# Reading an antibody interface with a phage protein

A tyrosine set in a helix, its broad ring available for packing, is the most distinctive residue at the site considered here. The target is a phage protein, and the rest of this mostly helical site mixes leucines with lysines, glutamates and neutral polar residues. The binder is an antibody Fv.

Target sequence: MGENILNILRDLLQAARINGDKDRARNLQTMIGDLQRIDKNYVSRDQLVAYINSQLKAAEAAKQKAMKVGVEILVDEDYDRLLITLLQEYQPTQLNESQVRSYFAELVKLNPGITKGLLMKTIKQEYPGQYDGSMAAQIAGEFN

Starting design: VH: QVQLQESGPGLVKPSETLSLTCTVSGFSGGGYFRHWVRQAPGKGLEWLGVITSAEISSYNTPFTSRLTISVDTSKNQFSLKLSSVTAADTAVYYCARTNLPFDAHWGQGTLVTVSS VL: EIVLTQSPDFQSVTPKEKVTITCRASQSVGSNLHWYQQKPDQSPKLLIKHATTLASGIPSRFSGSGSGTDFTLTINSLEAEDAATYYCQQSYAVPDTFGQGTKLEIK

Predicted starting complex, target first:
Amino acid sequence: MGENILNILRDLLQAARINGDKDRARNLQTMIGDLQRIDKNYVSRDQLVAYINSQLKAAEAAKQKAMKVGVEILVDEDYDRLLITLLQEYQPTQLNESQVRSYFAELVKLNPGITKGLLMKTIKQEYPGQYDGSMAAQIAGEFN
Amino acid sequence: QVQLQESGPGLVKPSETLSLTCTVSGFSGGGYFRHWVRQAPGKGLEWLGVITSAEISSYNTPFTSRLTISVDTSKNQFSLKLSSVTAADTAVYYCARTNLPFDAHWGQGTLVTVSS
Amino acid sequence: EIVLTQSPDFQSVTPKEKVTITCRASQSVGSNLHWYQQKPDQSPKLLIKHATTLASGIPSRFSGSGSGTDFTLTINSLEAEDAATYYCQQSYAVPDTFGQGTKLEIK
């Protein structure tokens, strides 16, 4: 078992309470509660990252629906900052466009007839969660 | 932190199959290329082939008919089988792992002797 | 296949002196040329990657230069521990290939 995220979040919660940061404390308490639905006693780094990405996706979907019908959405700026900060800290190292292109070029060198599908399968197996899927698909198209 | 270790029989009879396994220990991410390289006694380094986790592989031309490289990602292992061996296949066999941007980690090597 | 030719095959060198080893490729490999050190009964150790970049943990007395077809490994003040065989390797094209090696001994 690796690092227990619940312990880290509880330390952050205690720091928020000592500093009198009520918004941060509320948001951390909610996050801990949500993660404990996965496992009461242990939450992994990967589970935290998946939770954050799910929250960001839900927030974007809500924003798009609100724009479509012309209603204002309430934004919790502290929650957004918390999500972004934790993602930056715990997200695996991301590949940029140049690195994805170099990786695909290497695969083509090993297998000159490699398909776009196999390029995408391979990068998913070797760099899971470490690249933008639409960017990688666009670059993979450059090789076939 | 990352360590590679070759294992397998040190003595193989002519015409039989040489079989080696490389076990990778320590934390390792993805995006690695898995190589086998050998070195005959008193000679230079000879690249045998490479494999990825998606089983994309390439073999050095003299070995294409005799060599199989395979990978078992669930065990953090990759392997080499070299069929129809002769005395010319006596060498220290190294496993190695590379990534992009270029970096390389090598096992300690294992001597395989082909002798009747 | 890309043939890498090293010079010299062998060199006996006095400590503290500058040592130069060359590697010539039969066709351009750009900067995809790497240098290894191999001591007796040990596996190769990466010294220089991409022609010029010092690998992690390698002393700064080692340096690499060149691109295309002509490459040089330099040891700027030879230490006794540098007695070893040195190999260049290209990763530009499959099959990967190694130079024949340069053995350095200390006088």

Nothing here is measured in a laboratory: the structures are predicted, and each outcome is computed from the modelled interface. Binder residues are labelled heavy or light and numbered sequentially along each chain, without an antibody numbering scheme. Each candidate is built on, and compared with, the best design so far, called the baseline.

## Heavy I56Q

Heavy I56 lies in CDR-H2. Its contacts are unknown because the starting design cannot be placed reliably on the target. Does changing it to glutamine raise, lower or preserve predicted binding?

Result: It lowers it, and the starting design remains the baseline. The candidate also lacks a dependable pose. A polar amide may suit this position less well than a hydrocarbon, but there are no contacts to confirm that.

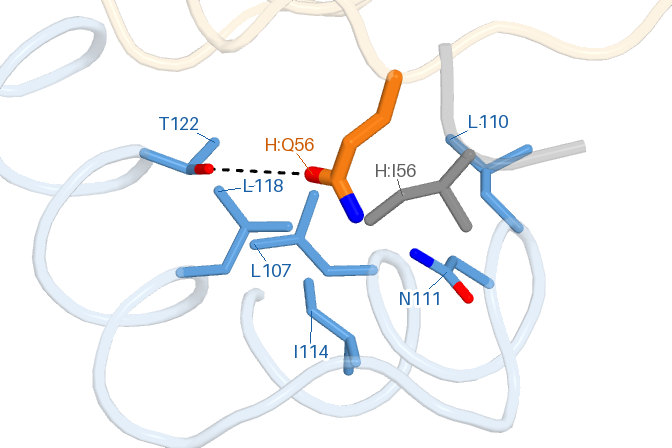
Heavy I56Q, with the old side chain in gray, the new one in orange, and target L107, L110, N111, I114, L118 and T122 in blue. Each close-up shows one of several predicted models, with close polar atoms joined by dashes; the text follows the consensus of the predictions, so the two can differ.

## Heavy A54H

Heavy A54, also in CDR-H2, likewise has no known partner. Does replacing its methyl group with histidine's larger, polar side chain leave predicted affinity intact?

Result: No, predicted affinity drops, so alanine stays. The ring might crowd the loop, although the placement is too uncertain to show a cause.

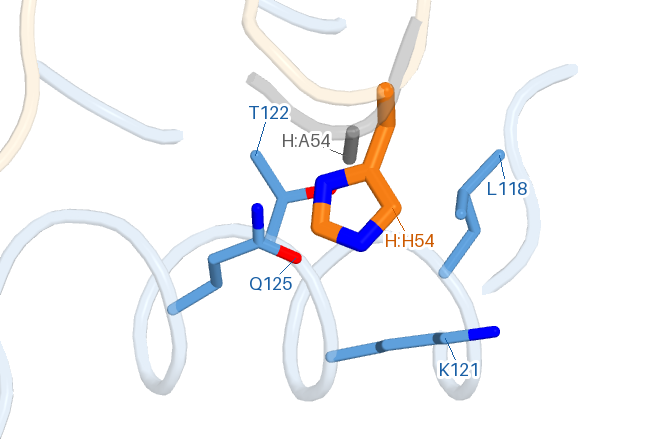
Heavy A54H with target L118, K121, T122 and Q125.

## Heavy S58P

Proline at heavy S58 removes a hydroxyl and restricts the CDR-H2 backbone. The serine's contacts are unresolved in the baseline. Is this candidate expected to be a worse binder?

Result: No, it is predicted to bind about the same, and serine is retained. Neither design settles into a clear pose, so the tie says little about what a formed interface needs here.

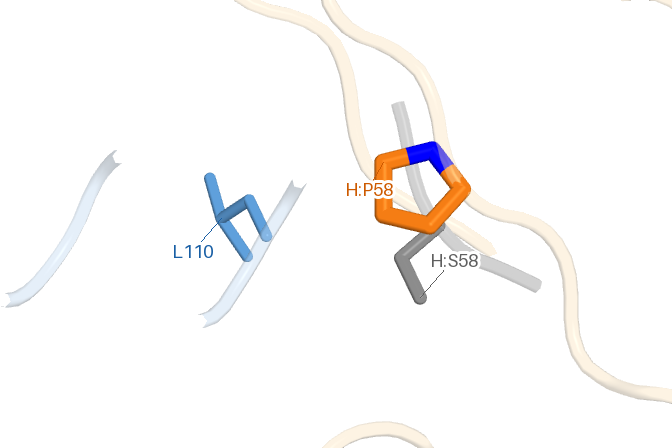
Heavy S58P with target L110.

## Heavy I56L

Leucine keeps the size and greasy character of heavy I56 but moves the branch one carbon away from the backbone. The isoleucine still has no assignable contacts. Could this mutation weaken the interaction?

Result: Yes, it is predicted to weaken it, and the baseline stands. The pose remains uncertain. Since these side chains are isomers, shape probably matters here as well as hydrophobicity.

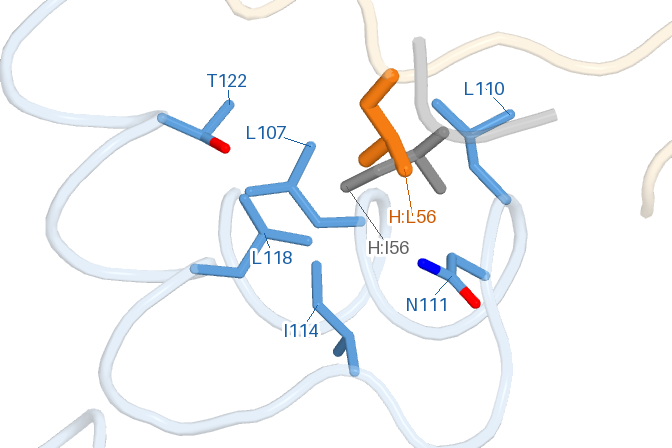
Heavy I56L with target L107, L110, N111, I114, L118 and T122.

## Heavy I56V

Valine keeps the branch next to the backbone and is one carbon smaller than heavy I56, whose partners remain undefined. Does it raise, lower or preserve predicted binding?

Result: It raises it greatly, and this candidate becomes the baseline. The binder now has a credible pose, with heavy V56 resting against target L110, I114 and L118. This hydrophobic patch seems to suit a compact nonpolar group, which would explain why the longer isoleucine, leucine and glutamine all fare worse.

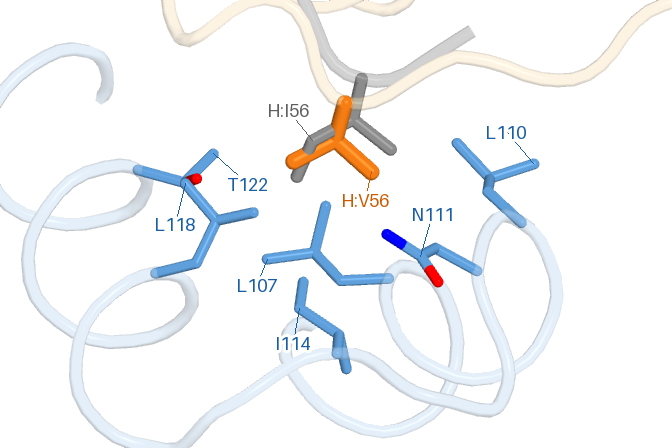
Heavy I56V with target L107, L110, N111, I114, L118 and T122.

## Heavy F33R and light Y92F

Heavy F33 in CDR-H1 nestles among target Y103, E106, L107 and L110, while light Y92 in CDR-L3 only grazes target K109. The first becomes a charged arginine and the second loses its hydroxyl. Does predicted affinity stay intact?

Result: No, it drops sharply, and neither mutation is kept. The binder can no longer be placed with confidence. Putting a charge where a ring meets largely hydrophobic neighbours is the likelier cause, but the two mutations are not tested separately.

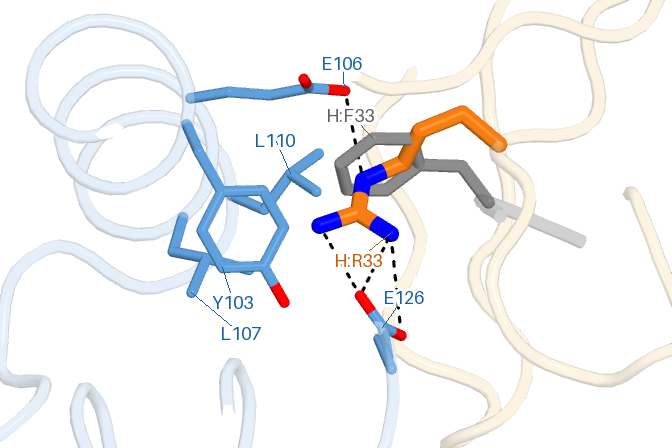
Heavy F33R with target Y103, E106, L107, L110 and E126.

## Heavy S58V

In the current baseline, heavy S58 lies against target L110. Valine replaces this small polar side chain with a branched hydrophobic one. Is the candidate expected to bind worse?

Result: Yes, it is predicted to bind far worse, so serine stays. No reliable pose emerges. Valine may be too bulky for this spot or may disturb the loop. The earlier tie with proline need not conflict with this, since that baseline has no settled pose to lose.

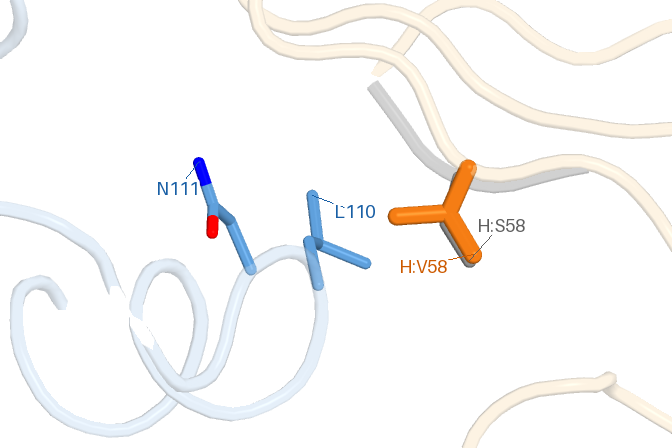
Heavy S58V laid onto the earlier design's pose, with target L110 and N111.

## Heavy S53R and heavy L100I

Heavy S53 in CDR-H2 hydrogen-bonds to target E126 through its side chain and backbone. Heavy L100 in CDR-H3 leans on target Y103 and E106. Could arginine at the first position and isoleucine at the second weaken the interaction?

Result: Yes, the modelled interaction is weaker, and the pair is dropped. Heavy R53 keeps the backbone bond to target E126 and lies against it, but its side chain bonds to the backbone of target Q125. Heavy I100 meets target S102 and Y103, and its backbone bonds to target Y127. These contacts may not repay the loss of the serine's side-chain bond, though either mutation could be responsible.

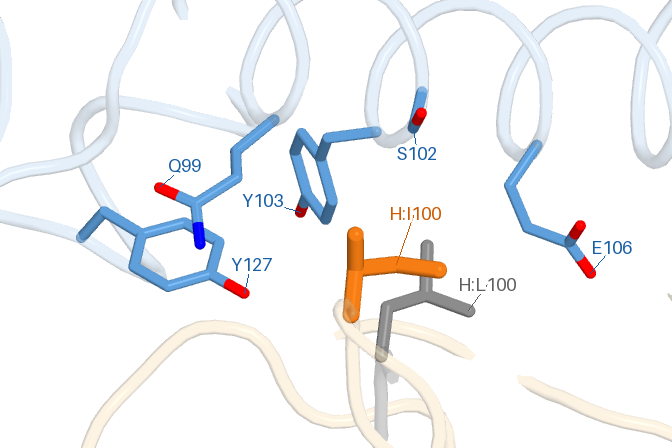
Heavy L100I with target Q99, S102, Y103, E106 and Y127.

## Light V94E

Light V94 in CDR-L3 sits against target K109. Does a negatively charged glutamate here raise, lower or preserve predicted binding?

Result: It lowers it greatly, and valine remains. The pose becomes uncertain, so no salt bridge can be claimed. Lysine has a long hydrocarbon stem beneath its charge, and valine may supply nonpolar packing that glutamate cannot replace.

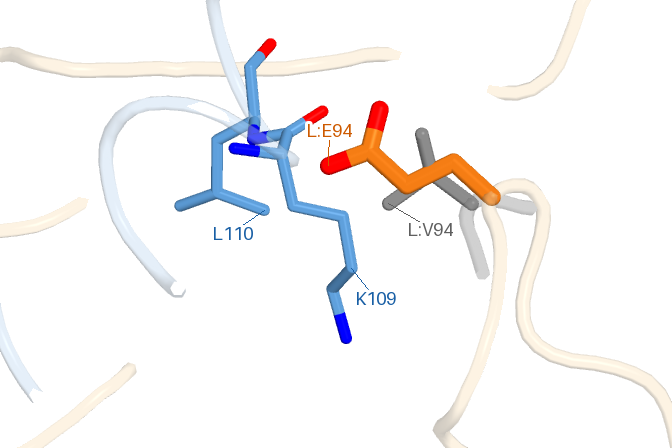
Light V94E laid onto the earlier design's pose, with target K109 and L110.

## Heavy F33Y and heavy T52F

Heavy F33 gains a hydroxyl on the ring that contacts target Y103, E106, L107 and L110. Heavy T52 in CDR-H2, which touches target T122, becomes a much larger phenylalanine. Does the pair leave predicted affinity intact?

Result: No, it falls steeply, and the baseline is unchanged. The candidate has no trustworthy placement. A buried hydroxyl or an oversized ring could each spoil the fit, and this comparison cannot distinguish them.

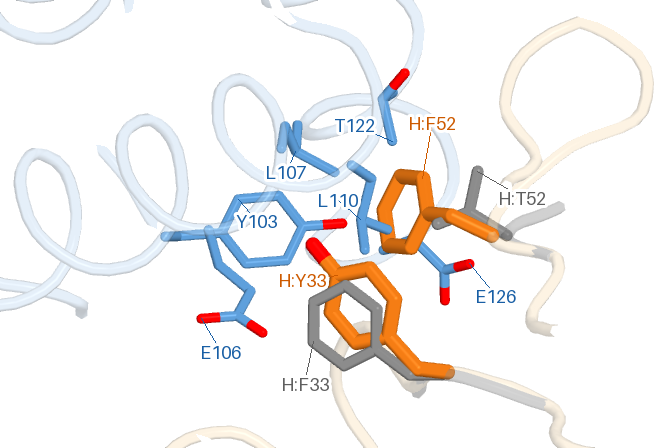
Heavy F33Y and heavy T52F laid onto the earlier design's pose, with target Y103, E106, L107, L110, T122 and E126.

## Heavy L100V

Heavy L100 reaches target Y103 and E106. Valine is also hydrophobic, but shorter and branched closer to the backbone. Is this candidate expected to be a worse binder than the baseline?

Result: Yes, its predicted binding is far worse, and it is set aside. The pose is no longer well defined. Valine plausibly lacks the reach to cover the target tyrosine, so the shortening that helps at heavy position 56 does not transfer here.

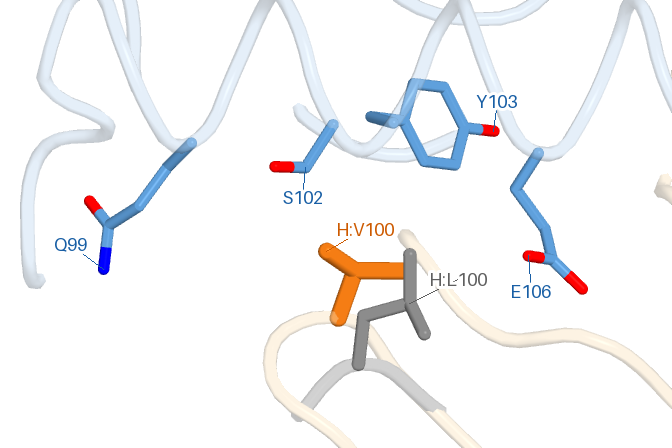
Heavy L100V with target Q99, S102, Y103 and E106.

## Light S91D

Light S91 in CDR-L3 hydrogen-bonds to target K109 through its backbone. Could a negatively charged aspartate here weaken the interaction?

Result: Unlikely; it is predicted to strengthen it, and light S91D joins the baseline. The backbone bond persists, while heavy L100 loses contact with target E106. These contacts do not explain the gain. General attraction to the lysine may contribute, although no salt bridge appears.

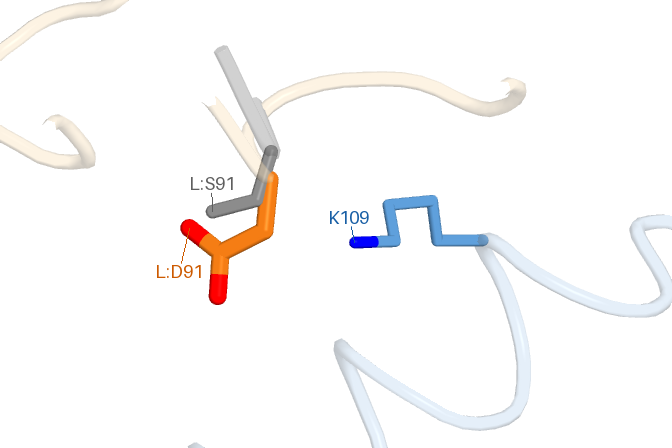
Light S91D with target K109.

## Heavy T52V and heavy L100F

Heavy T52 touches target T122, and heavy L100 now rests on target S102 and Y103. Valine swaps the threonine's hydroxyl for a methyl, and phenylalanine puts a ring in the leucine's place. Does the pair raise, lower or preserve predicted binding?

Result: It raises it, and both mutations enter the baseline. Heavy V52 contacts target L107 and E126, while heavy F100 spans target Q99, S102 and Y103. A better hydrophobic match and wider coverage of the helix are both plausible reasons, but neither mutation can be credited alone.

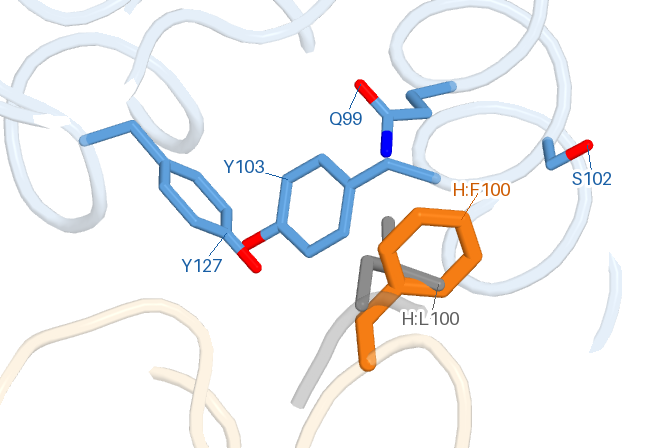
Heavy L100F with target Q99, S102, Y103 and Y127.

## Heavy G29L and heavy G31R

These CDR-H1 glycines both acquire large side chains. Heavy G29 has no lasting target contact, whereas the backbone of heavy G31 hydrogen-bonds to the backbone and side chain of target E126. Does predicted affinity stay intact?

Result: No, it drops greatly, so both glycines remain. Heavy L29 brushes target R45, and heavy R31 lies against target Y127 without the bonds to target E126. Heavy S58 gains a hydrogen bond to the backbone of target L110. Glycine may permit the loop shape needed for the lost bonds, though either mutation could disturb that shape.

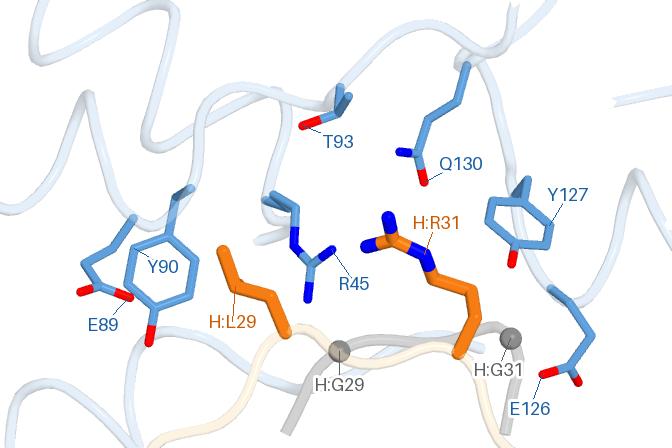
Heavy G31R and heavy G29L, with the old binder laid onto the new pose beside target residues including R45, E126 and Y127.

## Heavy R34E

Heavy R34 in CDR-H1 forms a salt bridge with target E126. Glutamate reverses its charge. Is the candidate expected to bind worse?

Result: No, it is predicted to bind about the same, and the baseline keeps arginine. Heavy E34 makes no consistent target contact. The bridge may contribute little overall, as can happen when pairing charges costs them their surrounding water.

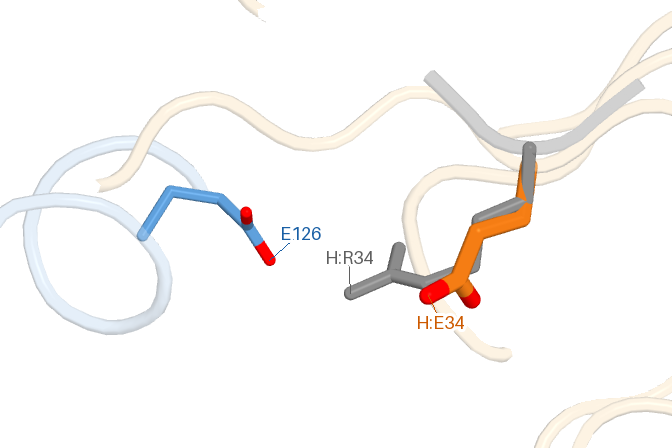
Heavy R34E with target E126.

## The resulting design

The best design carries heavy T52V, heavy I56V, heavy L100F and light S91D. It is predicted to bind far better than the start, with moderate confidence in the modelled interface.

Final sequence: VH: QVQLQESGPGLVKPSETLSLTCTVSGFSGGGYFRHWVRQAPGKGLEWLGVIVSAEVSSYNTPFTSRLTISVDTSKNQFSLKLSSVTAADTAVYYCARTNFPFDAHWGQGTLVTVSS VL: EIVLTQSPDFQSVTPKEKVTITCRASQSVGSNLHWYQQKPDQSPKLLIKHATTLASGIPSRFSGSGSGTDFTLTINSLEAEDAATYYCQQDYAVPDTFGQGTKLEIK

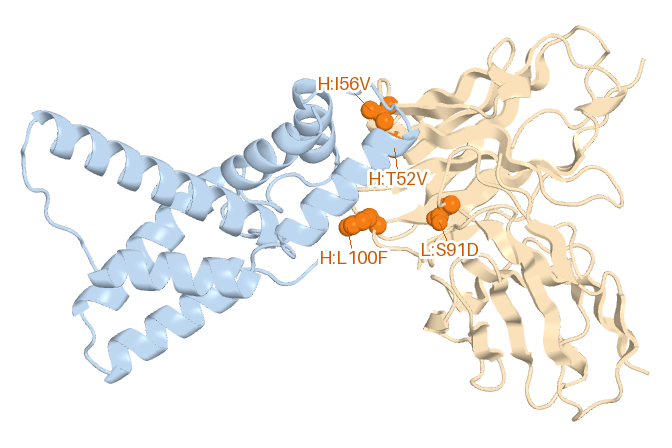
The whole final complex, with the target in pale blue, the binder in pale orange and the side chains that differ from the start as orange spheres.

## What this target wants from a binder

The predictions favor closely fitted hydrophobic packing on the target's helices. Phenylalanine at heavy 33 covers target Y103, L107 and L110, and a compact valine at heavy 56 meets target L118. Valine at heavy 52 and phenylalanine at heavy 100 are favored as a pair. Heavy V50, the small heavy S58 and the nonpolar light V94 complete the packing around target L110.

At the polar edges, the predictions favor keeping the CDR-H1 glycines, with the backbone of heavy G31 bonded to target E126, and placing aspartate at light 91 near target K109. Heavy E55 pairs with target K121, though its contribution is untested, and the salt bridge from heavy R34 appears dispensable.

They disfavor longer side chains at heavy 56, histidine at heavy 54, valine at heavy 58 or heavy 100, and glutamate at light 94. Replacing heavy F33 or heavy S53 also looks risky, although that evidence comes only from paired mutations.